The target was a carbohydrate-binding domain-containing protein from an Oscillospiraceae bacterium.

Target sequence: MNITTTSLYNLTSAEVEFSACEDTVKIKVPDHDEGFGIIVKNNATTDGTVIIKGGNSVLAMGDMAVDVKKGSETLINLKDTGRFKNVHGEDAGYIVLNISGVTSSSIELFAFGL

Starting minibinder: SMRRQLLQLADDAAAIESRNELRQALDYLERIARENGYGFDRRTAERDLRRTIRERRRAPEPDLDAFADALQAIVQN

Backbone model:
Amino acid sequence: MNITTTSLYNLTSAEVEFSACEDTVKIKVPDHDEGFGIIVKNNATTDGTVIIKGGNSVLAMGDMAVDVKKGSETLINLKDTGRFKNVHGEDAGYIVLNISGVTSSSIELFAFGL
Amino acid sequence: SMRRQLLQLADDAAAIESRNELRQALDYLERIARENGYGFDRRTAERDLRRTIRERRRAPEPDLDAFADALQAIVQN
Repeated sequence: MNITTTSLYNLTSAEVEFSACEDTVKIKVPDHDEGFGIIVKNNATTDGTVIIKGGNSVLAMGDMAVDVKKGSETLINLKDTGRFKNVHGEDAGYIVLNISGVTSSSIELFAFGL
Repeated sequence: SMRRQLLQLADDAAAIESRNELRQALDYLERIARENGYGFDRRTAERDLRRTIRERRRAPEPDLDAFADALQAIVQN
């Protein structure tokens, strides 16, 4: 599943539009933004985990697991995009997320660049 | 080995786009310098790295050895 990033690079504001997740989510990394983040909404009755997969460049530092509490909205700062961005293969230019611990469709997400 | 690391970064440099990615690349070079016993002037290295990355992105068929040489000069300077 691919999710589009909303860029605020040239905007004062943008509407937040959540997308329901699948088990694997791919997010295109914006090329002009100084910041990058996601908002994760956990609509489940149990806690879950969002795993931001380490990328495949020399800048990669492995996966980052983020706990997302039941009924919460969690802001994840992904500013260090070199850590997570793939630079080779079919996922080049993308960050890959895995949803675990909950039914993936109970997790909604919104990706943005600054 | 240092040369292999620099060749890999030279190849990956086409994907370095943001200031945060540049900072991460600079941190990577500083680590290589430290591990191999070189000093590292971060201000000069940043200027030279920015130039090298721009040139790498503009080269659709890059000579990776030439870019790795440029990165090696940064590390050993």

Every structure and binding effect described here was computed rather than measured.

## Round 1: A15Y and Y28V

Once A15Y and Y28V were introduced, the predicted interaction weakened. In the binder's first helix, A15 had rested against target V87 and hydrogen-bonded through its backbone to target K85. In the second helix, Y28 had covered target V58 and L59. The variant could not be placed reliably, so neither substitution could be singled out. The starting sequence remained the working design.

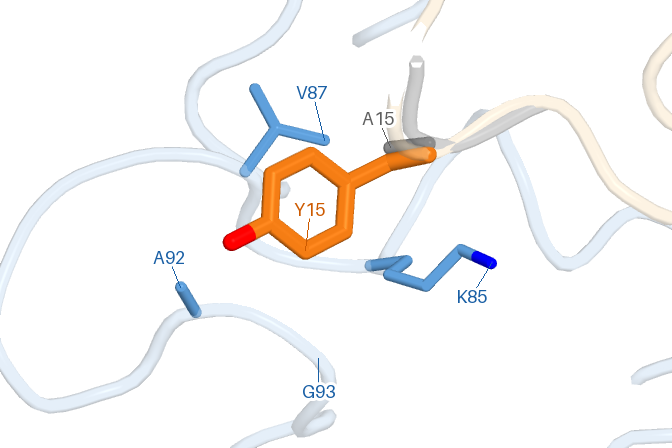
A15Y near target K85 and V87, with the old side chain in gray, the new one in orange and target residues in blue. Only one of the repeated predictions is pictured each time, with dashes for its possible hydrogen bonds; some don't hold up in repeat predictions, and the text doesn't count them.

## Round 2: D12E

Relative to the working design, D12E was predicted to bind far better. In the first helix, D12 had hydrogen-bonded to target H88 and the backbone of target V58. Glutamate kept those bonds, added one to target S57, and nestled against V58 and H88. Its extra methylene probably gave the same charge a better reach. D12E was carried forward.

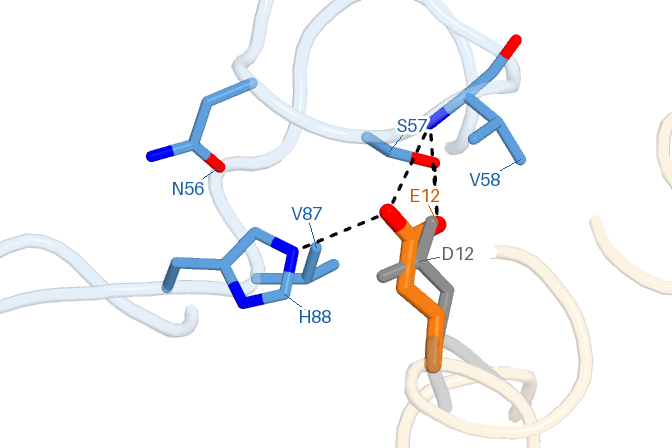
D12E among target S57, V58, V87 and H88.

## Round 3: E21L

If E21L was made, the binder was expected to bind far worse. In the second helix, E21 had formed a hydrogen bond with target T81 and a salt bridge with target K85. Leucine's side chain can make neither, which may explain why no dependable binding arrangement emerged. E21 stayed.

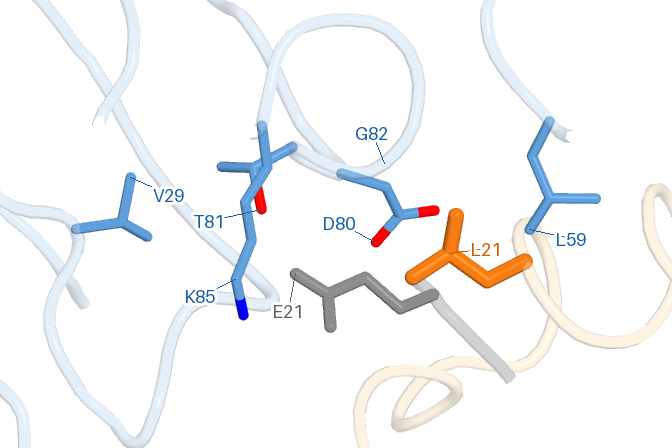
E21L beside target T81 and K85.

## Round 4: N20Q

The takeaway for N20Q was that predicted binding deteriorated. At this second-helix position, both amides hydrogen-bonded to the target backbone at E34 and K79 and leaned on K79, so the contacts did not explain the decline. The substitution was dropped.

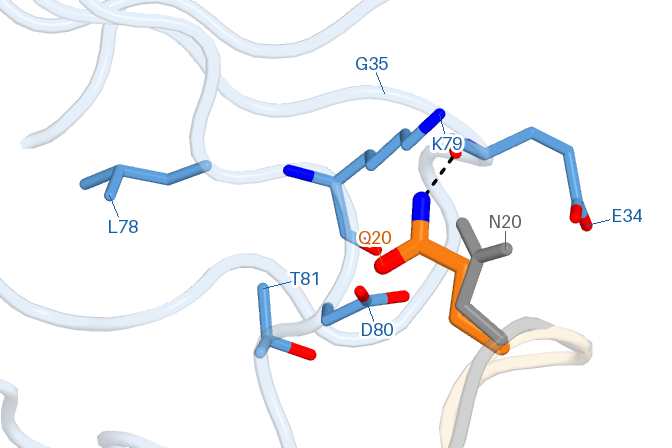
N20Q near target E34 and K79.

## Round 5: E17R

With the working design as the baseline, E17R left predicted affinity about level. In the loop between the binder's first two helices, arginine still lay against target D31 but lost glutamate's salt bridge to target K85. That bridge seemed dispensable, or perhaps a positive charge near D31 compensated. The working design did not change.

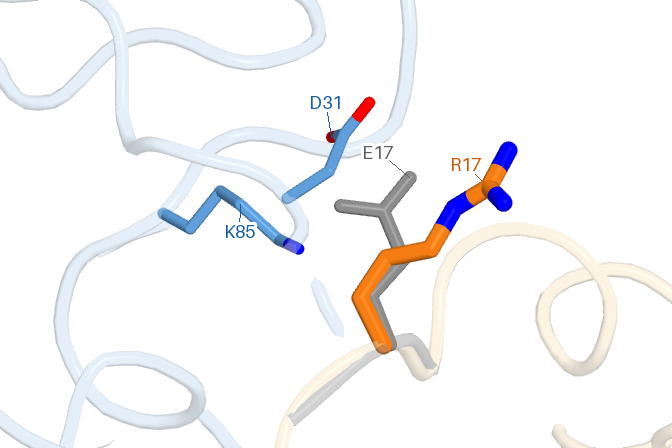
E17R with target D31 and K85.

## Round 6: R19T

Once R19T was introduced, the modelled interaction persisted largely unaltered. Early in the second helix, R19 had touched target E34 and hydrogen-bonded to it through the binder's backbone. Threonine also supplied contact and a hydrogen bond, suggesting that a long, positive side chain was unnecessary. R19 was retained.

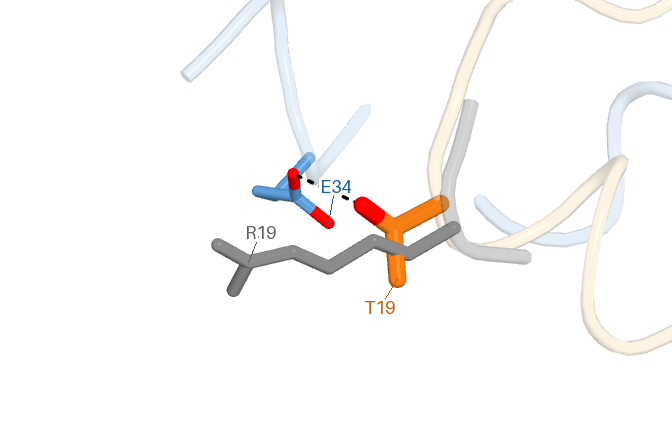
R19T next to target E34.

## Round 7: E21L and Q24N

Compared with the working design, E21L with Q24N was predicted to bind far worse. In the second helix, Q24 had sat against target D80 and G82, hydrogen-bonding to the G82 backbone. The variant found no convincing placement and was discarded. Because E21L alone had already been very costly, this said little about the shorter asparagine.

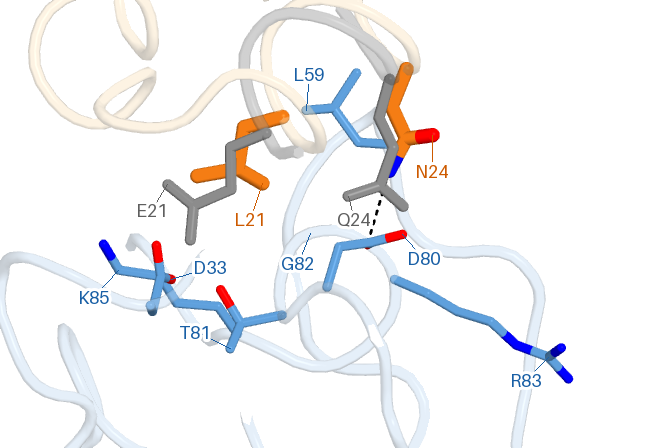
Q24N and E21L near target D80, T81, G82 and K85.

## Round 8: L9A and Q24L

If L9A and Q24L were made, much poorer binding was expected. Trimming L9 in the first helix removed its hydrophobic contact with target V58. Leucine at binder position 24 touched target L59, D80 and G82 but gave up the hydrogen bond to G82. Either loss could have mattered, and neither substitution was kept.

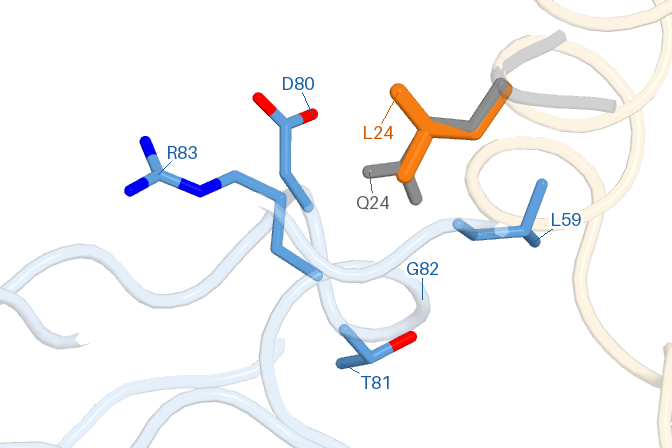
Q24L beside target L59, D80 and G82.

## Round 9: R19F

For R19F, the takeaway was that predicted binding held roughly steady. Phenylalanine no longer rested on target E34, but the hydrogen bond from the binder's backbone survived. As with threonine, side-chain identity appeared to matter little. R19 stayed.

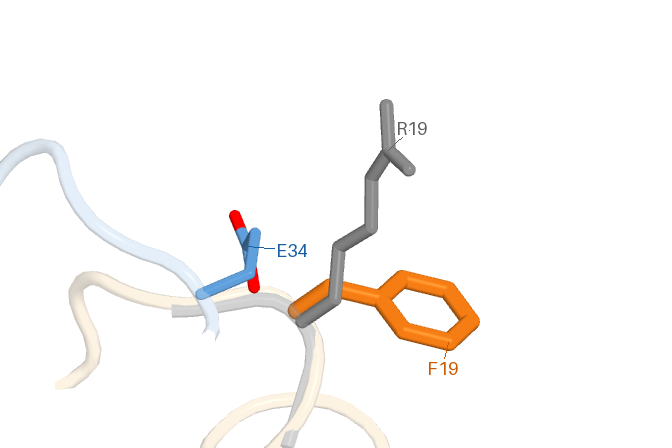
R19F alongside target E34.

## Round 10: R23H

Against the working design, R23H kept computed affinity near baseline. In the second helix, R23 had formed a salt bridge with target D80, whereas histidine made no lasting contact. The bridge apparently contributed little, as can happen when water competes for charged groups. R23H was not adopted.

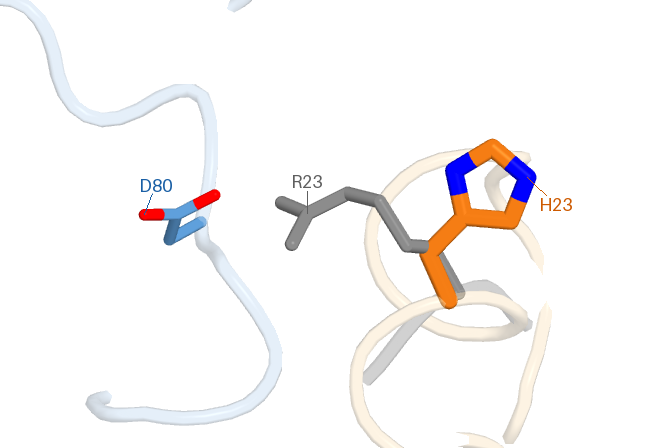
R23H near target D80.

## Round 11: Q24I and A25N

Once Q24I and A25N were introduced, the predicted interaction weakened sharply. Isoleucine could not reproduce glutamine's hydrogen bond to target G82, while the binder's neighbouring A25 had only grazed target L59. Both new residues also favor helices less than those they replaced. Without a trustworthy bound structure, the cause remained uncertain. The pair was dropped.

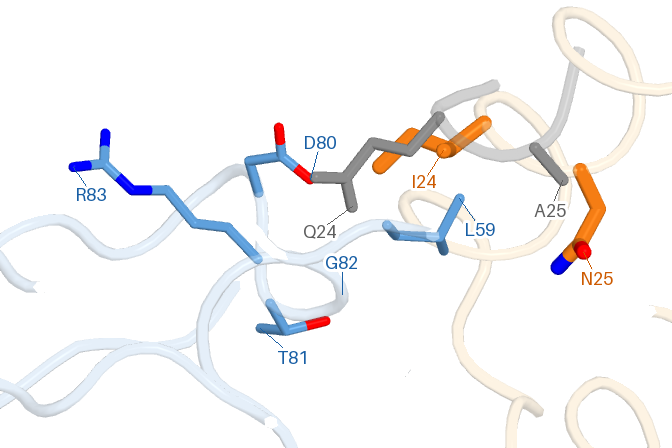
Q24I and A25N near target L59, D80 and G82.

## Round 12: N20F and E21Y

Relative to the working design, N20F with E21Y was expected to bind far worse. Aromatic rings replaced the amide that had bonded to the target backbone and the carboxylate that had engaged target T81 and K85. No reliable placement emerged, and both were rejected. Losing E21 was a plausible cause given round 3, though this pair did not isolate it.

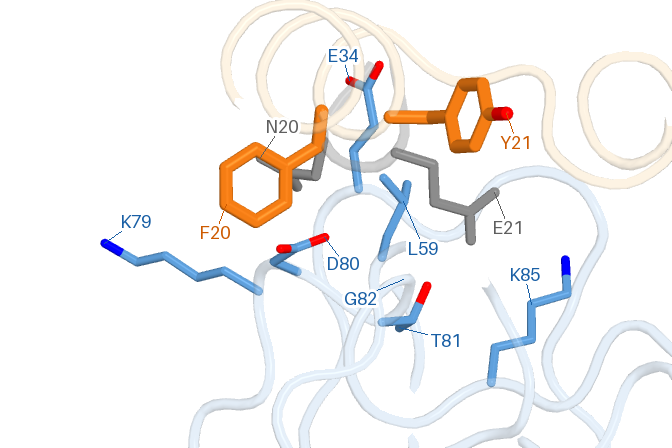
E21Y and N20F with target E34, K79, T81 and K85.

## Round 13: N20A

If N20A was made, the binder was predicted to bind about equally well. Alanine lost the hydrogen bonds to target E34 and K79, merely brushing that surface, and binder L9 lost contact with target V58. Those interactions therefore looked optional, even though glutamine had kept the bonds and fared worse. N20 remained.

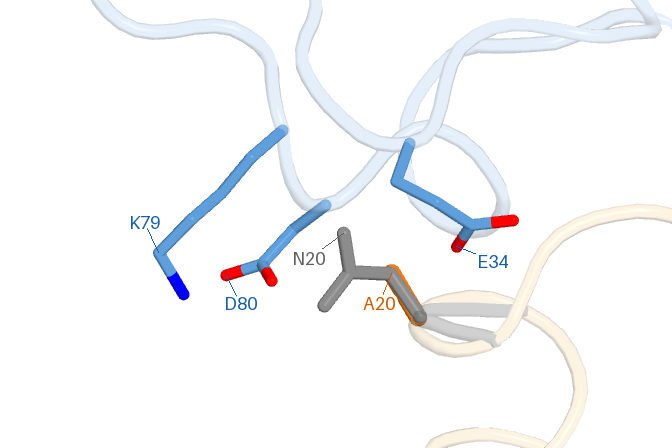
N20A near target E34, K79 and D80.

## Round 14: E17R and Q24E

The takeaway for E17R with Q24E was that predicted binding improved. Binder E24 kept the hydrogen bond to the target's G82 backbone and added one to its R83 backbone, despite the nearby negative charge of target D80. Backbone NH groups make good partners for a carboxylate, which may have outweighed the repulsion.

In the binder's loop, R17 only skimmed target D31 and K85, while S18 gained contact with target E34. Since E17R alone had been neutral, Q24E was the likelier contributor, though it was never tried alone. Both entered the working design.

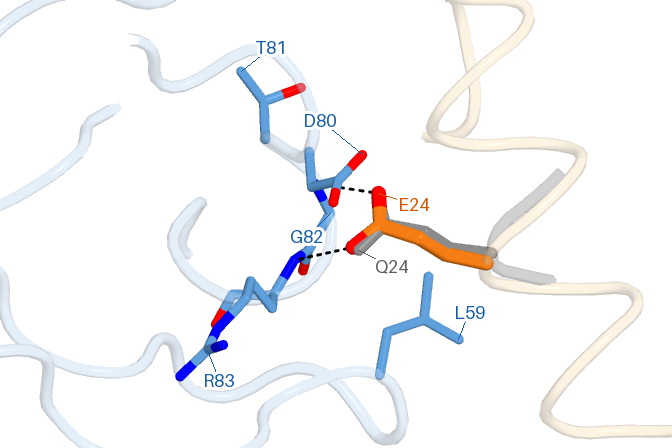
Q24E beside target D80, G82 and R83.

## Round 15: S18H and E24S

With the updated working design as the baseline, S18H and E24S greatly lowered predicted affinity. Neither new residue held a stable contact. The binder shifted, with its L9 leaving target V58 and its R19 leaving target E34. Serine was probably too short to reach the target backbone at G82 and R83, but histidine may also have hurt. Both were discarded.

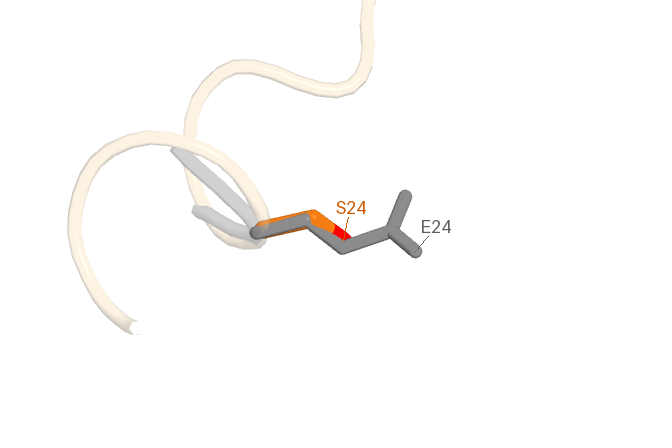
E24S, with the old binder overlaid on the new pose and no target residue close enough to draw.

## Round 16: R17S and E24Y

Once R17S and E24Y were introduced, the modelled interaction became much weaker. Serine, like arginine before it, made only glancing contacts. Tyrosine lay against target L59 and D80 without glutamate's bonds to the target backbone. Binder E21 also lost its hold on target T81 and came near the like-charged target D33, while binder Y28 left target L59. The bulky ring may have disturbed its neighbours. The pair was not kept.

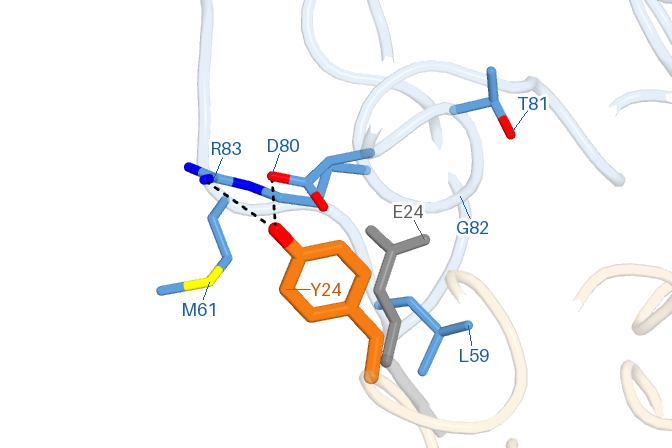
E24Y among target L59, D80, G82 and R83.

## Round 17: E12V and E24A

Relative to the working design, E12V with E24A was predicted to bind far worse. Nonpolar side chains replaced the glutamates that had hydrogen-bonded to target S57, V58 and H88 and to target G82 and R83, respectively. Losing those anchors probably explained the absence of a credible bound structure, though their shares could not be separated. Both glutamates stayed.

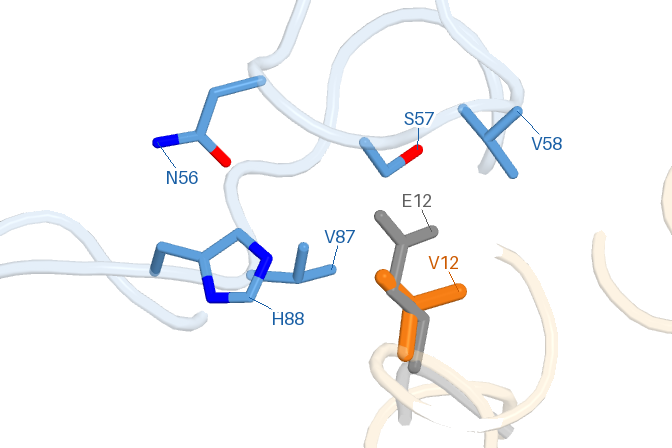
E12V near target S57, V58, V87 and H88.

## What the predictions favor

The best design came from round 14. It carried D12E, E17R and Q24E, had a confidently modelled interface, and was predicted to bind far better than the start.

Final sequence: SMRRQLLQLADEAAAIRSRNELREALDYLERIARENGYGFDRRTAERDLRRTIRERRRAPEPDLDAFADALQAIVQN

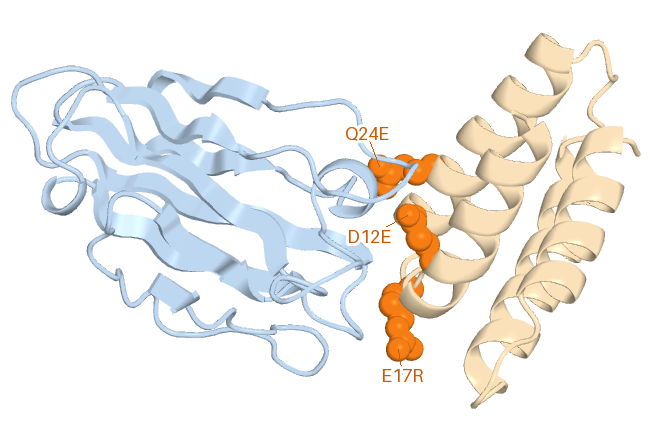
The final complex, with the target in pale blue, the binder in pale orange and the D12E, E17R and Q24E side chains as orange spheres.

The predictions favored glutamates at binder positions 12, 21 and 24. E12 reached target S57, H88 and the V58 backbone, E21 engaged target T81 and K85, and E24 bonded to the target backbone at G82 and R83. Around them, binder Q8, L9 and Y28 covered the target's hydrophobic V58 and L59 patch, and binder A15 met target V87. A small residue at 15 and a large hydrophobic one at 28 looked prudent, although they were only changed together.

Binder positions 17, 19 and 23 tolerated the single substitutions tried, and position 20 accepted alanine but fared worse with glutamine. Above all, the predictions argued against trading the anchoring glutamates for hydrophobic, aromatic or shorter side chains, with the caveat that much of this evidence came from paired substitutions.